# Mutating a nanobody against an Opitutae transcriptional repressor

The target is a transcriptional repressor from Opitutae: MQLEPQYKELLNNALELSGQRATKQREHIYALLLQKRNHPTAEEVYVRAKEDMPTISLATVYNCLEALAETKLIRQVNFEREPTRYCPNLTKHAHFYCRESGEIVDVDLSDKLLDELMKVLPAGFTAKHIEISYDGACNDCHD

The starting nanobody, numbered sequentially like the target: EVQLVESGGGVVQPGGSLRLSCVASRIKVRLYHMAWYRQTPGNQRDWLATIDIFGKLDYADSVKGRFTVSRDNAKNTVYLQMNSLRPEDTALYYCRDDTFDYWGQGTLVTVSS

Predicted structure:
């Protein structure tokens, strides 16, 4: 377990607020997401988790990811016709999906930009959340 | 239940100063993105300032250099120090937990000559 103290404290607080228990499986899955931030699917997380937890089931990995998403410590990243991927990045960002490579990249968003985007809503509309995704190509995507 | 309670609003002359406080319950302010917003009647809430979980500070152009966000972890409180206040700063000021989207009730600031 190589969870930094700040993230361990955050995890425990967020699980408590959601009425959920901290388990070794949930802590380990969160640590895996933080260690390599490549927007994995649940199956990719499962493969990595089995290296350290040979008896873990895919169902348990799904349950851990769902619990973590419920705490808002991770985001579900959805693109059309793609399996759900998971992102532990708590900074304000968009996701860019590169169609050629299948990679997802975090794109930092400023609070100023997000504030301007919220202001384009029609009068009387109130949003609790905004999510920004890009779908395209990048210069480093060859072949 | 997470609660954010703002205080410190009031009436002040242009050029004056106020310090707003936001006391949090059931969350620790050092662990979350915390922000200040303000709202005038008939308008949407405007973002003013953020202190993120890493301690990074950011400000809207309209308040940069005049307002300062900070936190006191021992008191579980986020502050907004407002200096060089102008009549256009008159608004209802809200504290928000941007990580989990919790809002306070607001505290009124009136800047009048």
């Amino acid at each position: 377990m190589q969870l930094e103290p700040q993230y361990k404290e955050l995890l425990n607080n967020a699980l408590e607020l959601s009425g959920q228990r901290a388990t070794k499986q949930r802590e380990h899955i969160y640590a895996l997401l933080l260690q390599k931030r490549n927007h994995p699917t649940a199956e990719e997380v499962y493969v990595r988790a089995k290296e350290d937890m040979p008896t873990i089931s895919l169902a348990t990995v799904y349950n851990c990811l769902e619990a973590l998403a419920e705490t808002k410590l991770i985001r579900q990243v959805n693109f059309e016709r793609e399996p759900t991927r998971y992102c532990p990045n708590l900074t304000k960002h968009a996701h860019f999906y590169c169609r050629e490579s299948g990679e997802i990249v975090d794109v930092d968003l400023s609070d100023k930009l997000l504030d301007e985007l919220m202001k384009v809503l029609p009068a009387g509309f109130t949003a609790k959340h905004i999510e920004i995704s890009y779908d395209g190509a990048c210069n480093d995507c060859h072949d | 239940e997470v609660q954010l309670v703002e205080s410190g609003g009031g009436v002040v002359q242009p050029g004056g100063s106020l310090r707003l406080s936001c006391v949090a319950s059931r969350i620790k302010v050092r662990l979350y993105h915390m922000a200040w917003y303000r709202q005038t009647p008939g308008n949407q809430r405007d973002w003013l300032a953020t202190i993120d979980i890493f301690g990074k500070l950011d400000y809207a152009d309209s308040v940069k250099g005049r307002f300062t966000v900070s936190r006191d972890n021992a008191k579980n409180t986020v502050y907004l120090q407002m200096n060089s206040l102008r009549p256009e700063d008159t608004a209802l000021y809200y504290c928000r937990d941007d990580t989990f989207d919790y809002w306070g009730q607001g505290t009124l600031v009136t800047v009048s000559s």

All structures and binding outcomes here are computed predictions, with no experimental measurements behind them.

Round 1. The first mutation is I53→F in CDR2, where isoleucine rests against target L90 and forms a backbone hydrogen bond with target Q6. The modelled interaction gets stronger, and this variant becomes the template, the design on which further mutations are made. F53 contacts target Q6, Y7, L10 and L90, so the larger ring probably fills this mostly hydrophobic patch more completely. Binder R26 also gains a backbone hydrogen bond to target N13.

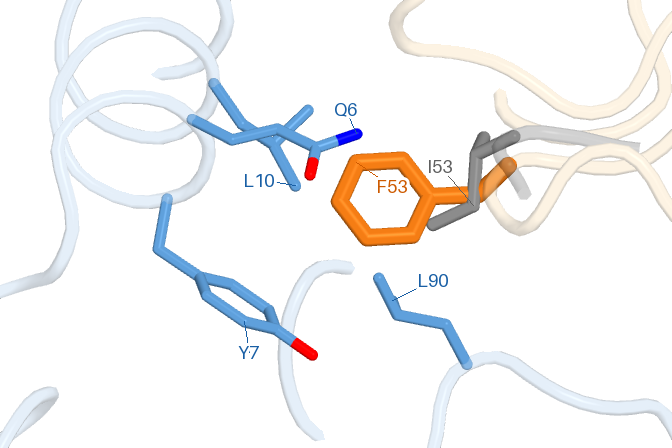
I53→F beside target Q6, Y7, L10 and L90, with the old side chain gray, the new one orange and target residues blue. Here and below, any dashes link polar atoms that lie close in one sampled model; the text follows the consensus of the predictions, so the two can differ.

Round 2. F100→Q replaces a CDR3 ring that lies against target A14, L17 and T71. The result is a better predicted binder and the new template. Glutamine keeps the L17 contact and hydrogen-bonds to the T71 backbone, suggesting that this spot suits a side chain with a polar tip. Nearby, binder I27 and Y32 pick up target L17 as binder V2 loses it, and binder L31 reaches target N13.

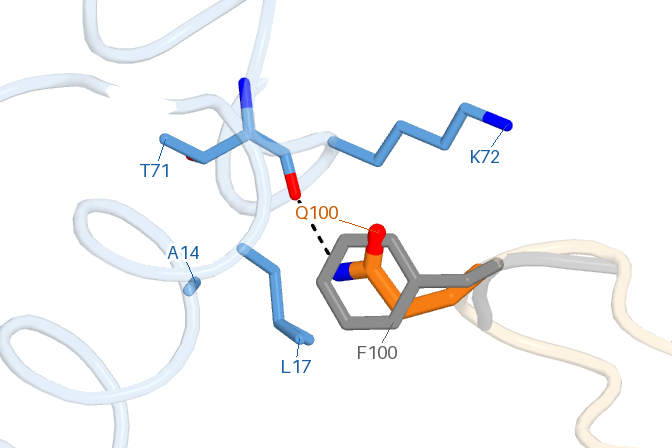
F100→Q with target A14, L17, T71 and K72.

Round 3. R30→A/Y32→F alters CDR1. Binder R30 forms a salt bridge with target E9, while Y32 lies against target L10, N13 and L17 and hydrogen-bonds to N13 and the A14 backbone. Predicted binding weakens, so the template stays. A30 has no lasting contact, and F32 keeps the packing but, lacking a hydroxyl, loses the hydrogen bonds. Either loss of polar contact could be responsible.

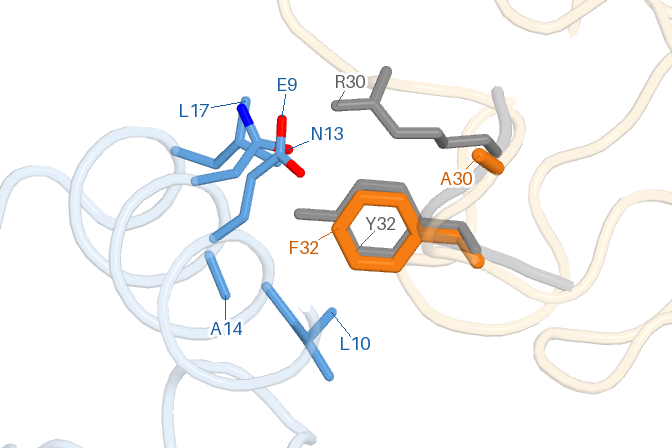
R30→A/Y32→F with target E9, L10, N13, A14 and L17.

Round 4. Next comes H33→Y/F53→M. In CDR1, H33 touches target L90 and hydrogen-bonds to its backbone, while F53 covers target Q6, Y7, L10 and L90. This is a poorer predicted binder and is set aside. Y33 only grazes L90, and M53 only grazes Q6 and L10. Binder Y32 and F54 also lose target L17 and T91, respectively. Both replacements seem to fit loosely, though their effects cannot be separated.

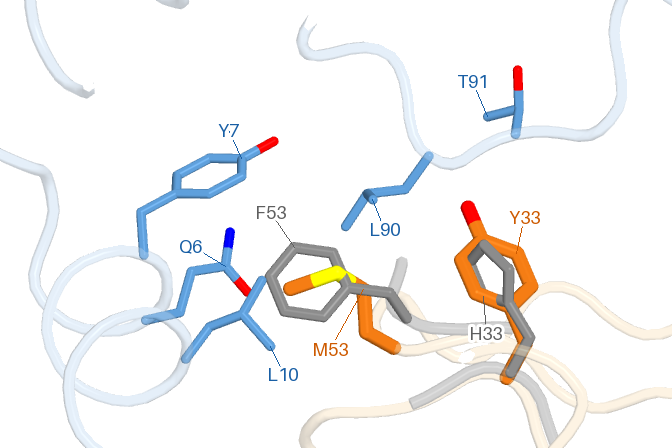
H33→Y/F53→M with target Q6, Y7, L10, L90 and T91.

Round 5. R26→M/Y32→K changes a CDR1 arginine that brushes target N13 and L17, along with the tyrosine seated against target L10, N13, A14 and L17. The modelled interaction gets much weaker, and the template is retained. No reliable binding arrangement emerges, so there are no new contacts to read. Putting a charge where a ring meets leucines is a plausible cause, but R26→M may contribute.

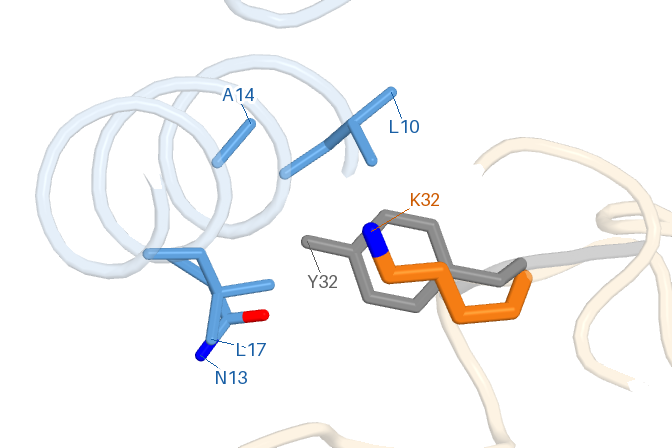
Y32→K laid onto the template's pose, with target L10, N13, A14 and L17.

Round 6. In L31→D/D98→L, the original CDR1 leucine sits against target E9, L10 and N13. The original CDR3 aspartate forms a salt bridge with target K92, close to the similarly charged target D111. The variant is a far poorer predicted binder and is dropped. Its placement on the target is uncertain. Judging from the template, D31 would bring negative charge beside E9 and L98 would forfeit the salt bridge, and either could hurt.

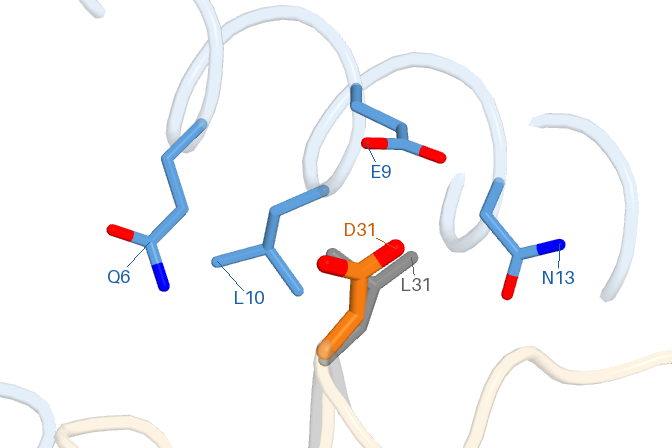
L31→D laid onto the template's pose, with target Q6, E9, L10 and N13.

Round 7. R26→G removes a CDR1 side chain that makes only glancing contact with target N13 and L17. Computed binding is weaker, leaving the template in place. G26 still skims L17, and the contacts do not explain the decline. One possibility is that glycine makes the loop more flexible and harder to hold in its binding shape.

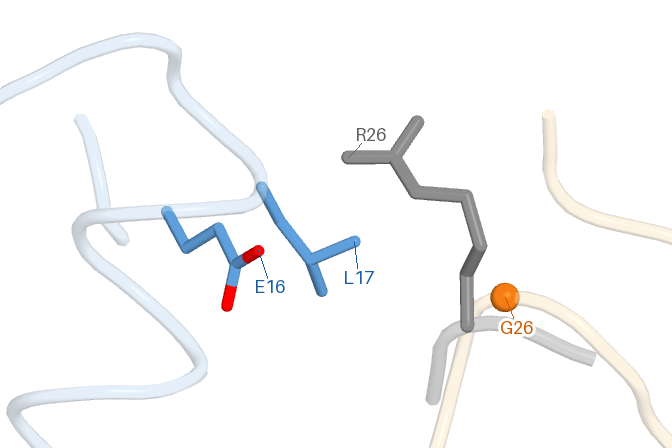
R26→G near target E16 and L17.

Round 8. Y32→F/F53→Y takes a hydroxyl from one binder ring and adds one to another. Y32 hydrogen-bonds to target N13 and A14 amid contacts with L10 and L17, and F53 occupies the target's Q6, Y7, L10 and L90 patch. Predicted binding falls sharply, and neither mutation is kept. F32 retains only L10 and Y53 only Y7, while binder Q100 loses target L17 and T71. Because F32 keeps its packing in round 3, the wider disruption may come from Y53 or from the combination.

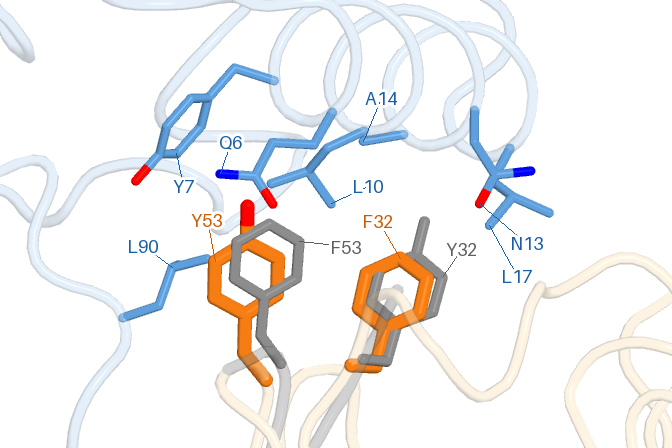
Y32→F/F53→Y with target Q6, Y7, L10, N13, A14, L17 and L90.

Round 9. Q100→D revisits the CDR3 glutamine that touches target L17 and hydrogen-bonds to the target T71 backbone. A much poorer predicted binder results, so Q100 stays. D100 hardly reaches target T71 and K72, and binder L31 and Y32 lose packing against target N13 and L17, respectively. Aspartate is shorter, charged and unable to donate a hydrogen bond from its side chain, which probably leaves it ill suited to either of glutamine's jobs.

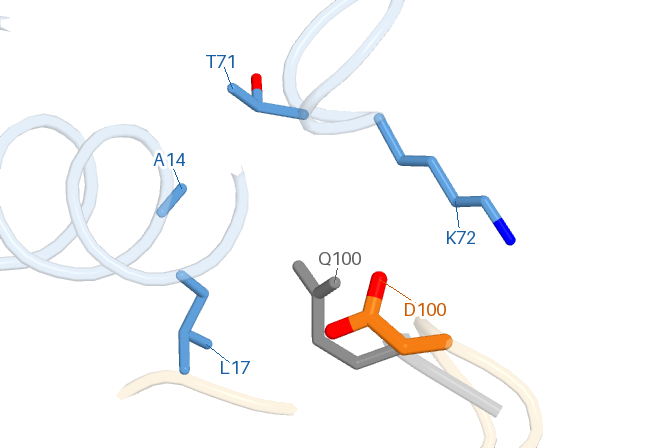
Q100→D with target A14, L17, T71 and K72.

Round 10. F54→Y/D98→L changes a CDR2 ring resting on target L90 and T91, together with the binder's salt-bridge partner for target K92. The modelled interaction gets weaker, and the template is unchanged. Y54 keeps the same contacts, whereas L98 only brushes target K92 and D111. The missing salt bridge is the more visible explanation, although the pair does not isolate it.

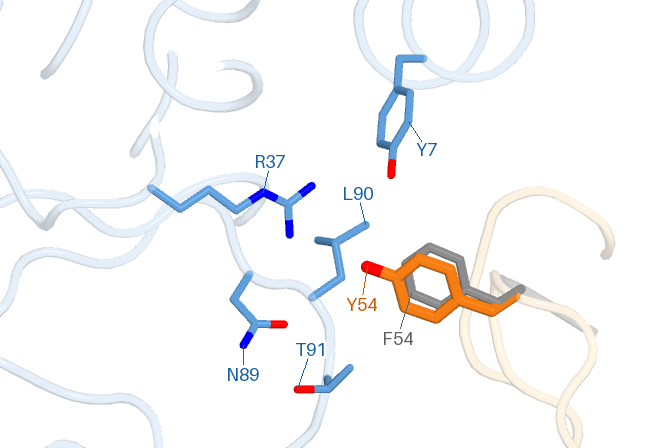
F54→Y with target Y7, R37, N89, L90 and T91.

Round 11. R26→M/Q100→R replaces the arginine that skims target N13 and L17 and the glutamine that engages target L17 and T71. Predicted binding declines, and the pair is discarded. M26 makes the same light contacts, and R100 preserves both the packing and the backbone hydrogen bond, so the contacts offer no explanation. A positive charge near target K72 might be unfavorable, or R26 may matter more than it appears to, as round 7 suggests.

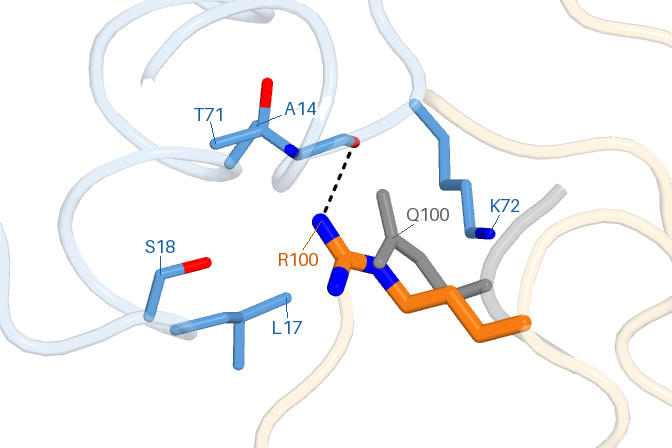
Q100→R with target A14, L17, S18, T71 and K72.

Round 12. R30→Y/D58→P exchanges two charged binder residues: R30, paired with target E9, and CDR2 residue D58, which sits near the likewise negative target D111. The modelled interaction gets stronger, and both mutations enter the template. Y30 lies against E9 and hydrogen-bonds to it, while P58 makes only faint contact with D111. Binder D98 also no longer sits close to D111. Reduced repulsion and the tyrosine's packing are both plausible contributors.

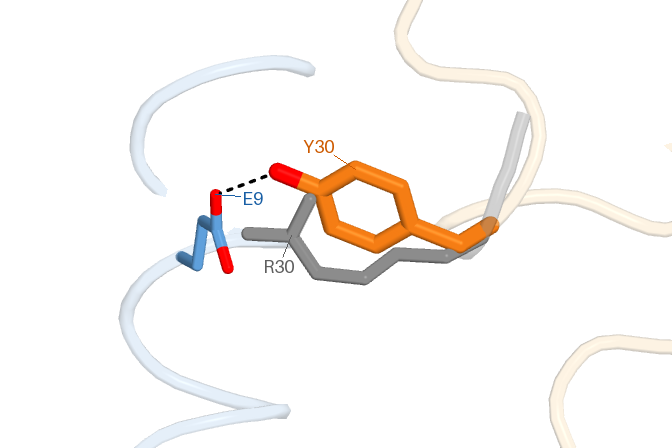
R30→Y beside target E9.

Round 13. F54→H puts a smaller, more polar ring where phenylalanine rests on target L90 and T91. The variant is a far poorer predicted binder, so F54 remains. H54 only grazes target Y7 and T91. Binder H33 loses its packing against L90, and binder Y32 loses its packing against target N13 and its hydrogen bond to target A14. A large hydrophobic ring here probably helps seat neighboring CDR1 as well.

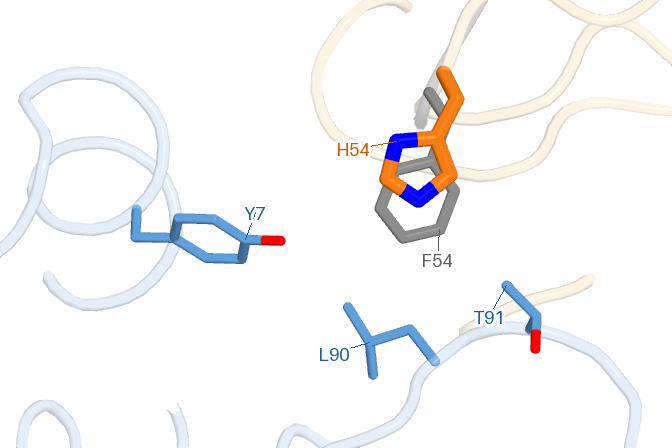
F54→H with target Y7, L90 and T91.

Round 14. T99→I alters a CDR3 threonine that just reaches target K72. Predicted binding is essentially unchanged, and the template keeps threonine. I99 lightly contacts target K72 and L90, while binder Y32 loses its hydrogen bond to the target A14 backbone. This position seems too peripheral for the added hydrophobic surface to pay off.

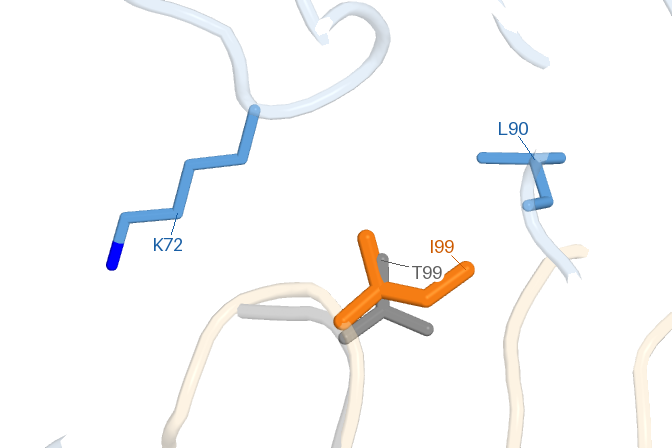
T99→I near target K72 and L90.

Round 15. T50→I makes the same substitution in CDR2, where threonine hydrogen-bonds to target D111. Here the modelled interaction gets much weaker, and the mutation is dropped. Isoleucine presses against D111 without offering a hydrogen bond, probably leaving that charge poorly satisfied. Binder D98 comes close to D111 again, and binder Y32, H33 and Q100 lose contacts with target A14, L90 and L17, respectively.

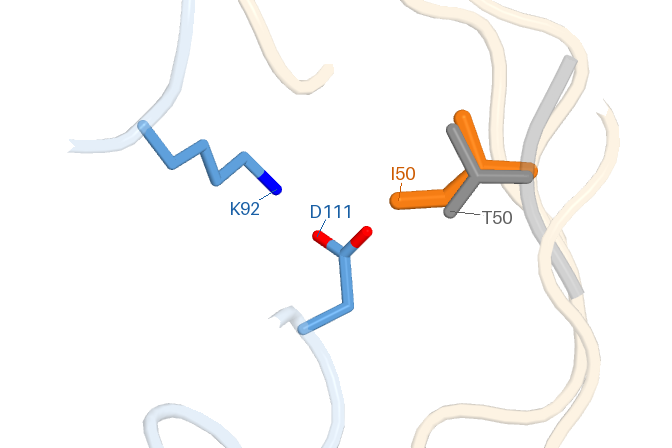
T50→I with target K92 and D111.

Round 16. K28→P/T50→S changes a CDR1 lysine that brushes target N13 and the threonine bonded to target D111. The pair gives a better predicted binder, which becomes the template. P28 settles against N13, and S50 keeps the hydrogen bond. Binder H33 leaves target L90 to contact target K92 and hydrogen-bond to D111, while binder L31 loses N13. Proline may steady the loop and serine may make room for H33, but neither can be credited alone.

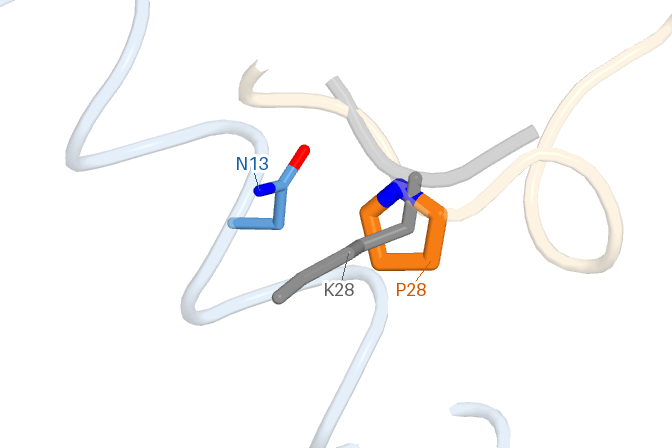
K28→P beside target N13.

Round 17. H33→V/D98→Q replaces the histidine now engaging target K92 and D111 and the aspartate paired with K92. Computed binding weakens greatly, so the template stands. V33 makes no persistent contact, and Q98 only skims K92 and D111. Binder S50 and Y32 lose hydrogen bonds to target D111 and A14, respectively, and binder Q44 leaves target K119. The polar network around K92 and D111 appears to come apart.

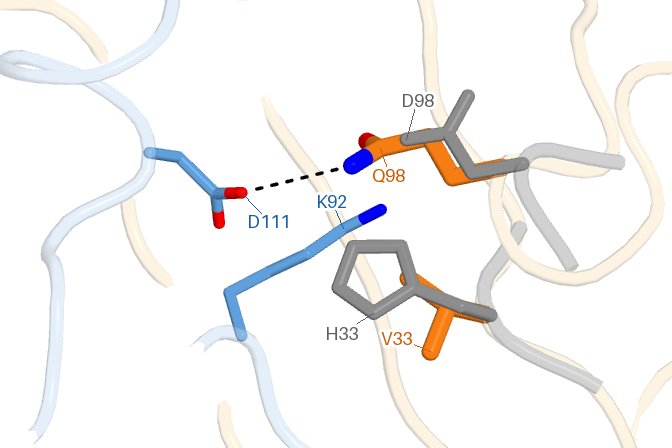
H33→V/D98→Q with target K92 and D111.

Round 18. F54→Q swaps the CDR2 ring on target L90 and T91 for a flexible amide. This is a poorer predicted binder and is not carried forward. Q54 keeps only slight contact with T91, and binder I27, Y32 and Q44 lose contacts with target L17, A14 and K119, respectively. As with histidine, the likely cost is the lost hydrophobic packing against L90.

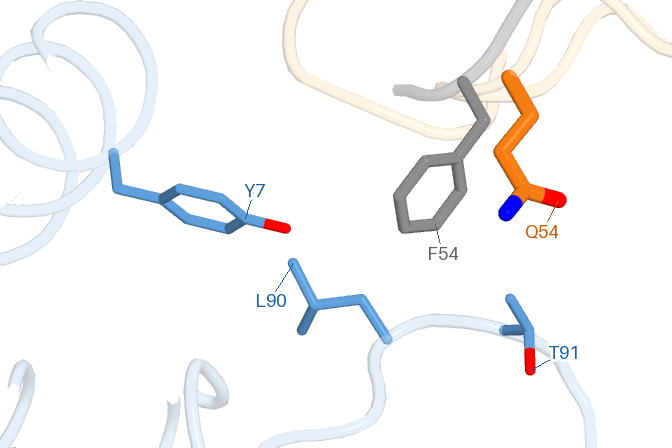
F54→Q with target Y7, L90 and T91.

The best design overall is the template from round 16, a far better predicted binder than the starting nanobody, with a confidently modelled interface. It carries K28→P/R30→Y/T50→S/I53→F/D58→P/F100→Q.

Final sequence: EVQLVESGGGVVQPGGSLRLSCVASRIPVYLYHMAWYRQTPGNQRDWLASIDFFGKLPYADSVKGRFTVSRDNAKNTVYLQMNSLRPEDTALYYCRDDTQDYWGQGTLVTVSS

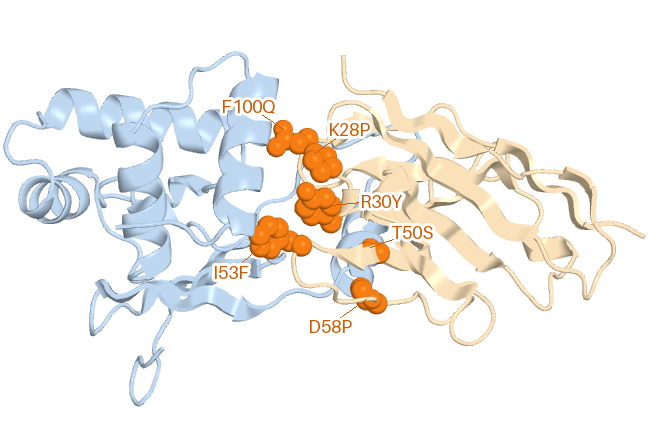
The whole final complex, with the target pale blue, the binder pale orange and side chains that differ from the start shown as orange spheres.

Against this target, the predictions favor aromatic and hydrophobic side chains over the helical face from Q6 to L17 and the nearby L90 and T91 loop. Binder position 53 suits phenylalanine, which spans helix and loop, and position 54 suits a large hydrophobic ring. L31 and Y32 cover the helix, with the tyrosine adding hydrogen bonds, although both are only ever mutated alongside another residue. At binder position 100, glutamine is favored, probably because it reaches both target L17 and the T71 backbone without adding charge.

Around target K92 and D111, the predictions favor polar partners: a small hydroxyl-bearing residue at binder position 50 and, on the evidence of paired mutations, H33 and D98. P28, Y30 and P58 likewise earn their places only as members of pairs. Binder framework residues Q44, D46, W47 and D61 meet the target helix from D111 to K119, but no mutation tests their contribution.

The predictions argue against histidine or glutamine at binder position 54, aspartate at 100, isoleucine at 50 and glycine at 26. More broadly, they favor keeping the target's leucines covered, giving D111 hydrogen-bond donors, and avoiding negative charge beside target E9 or D111 unless a positive partner such as K92 is within reach.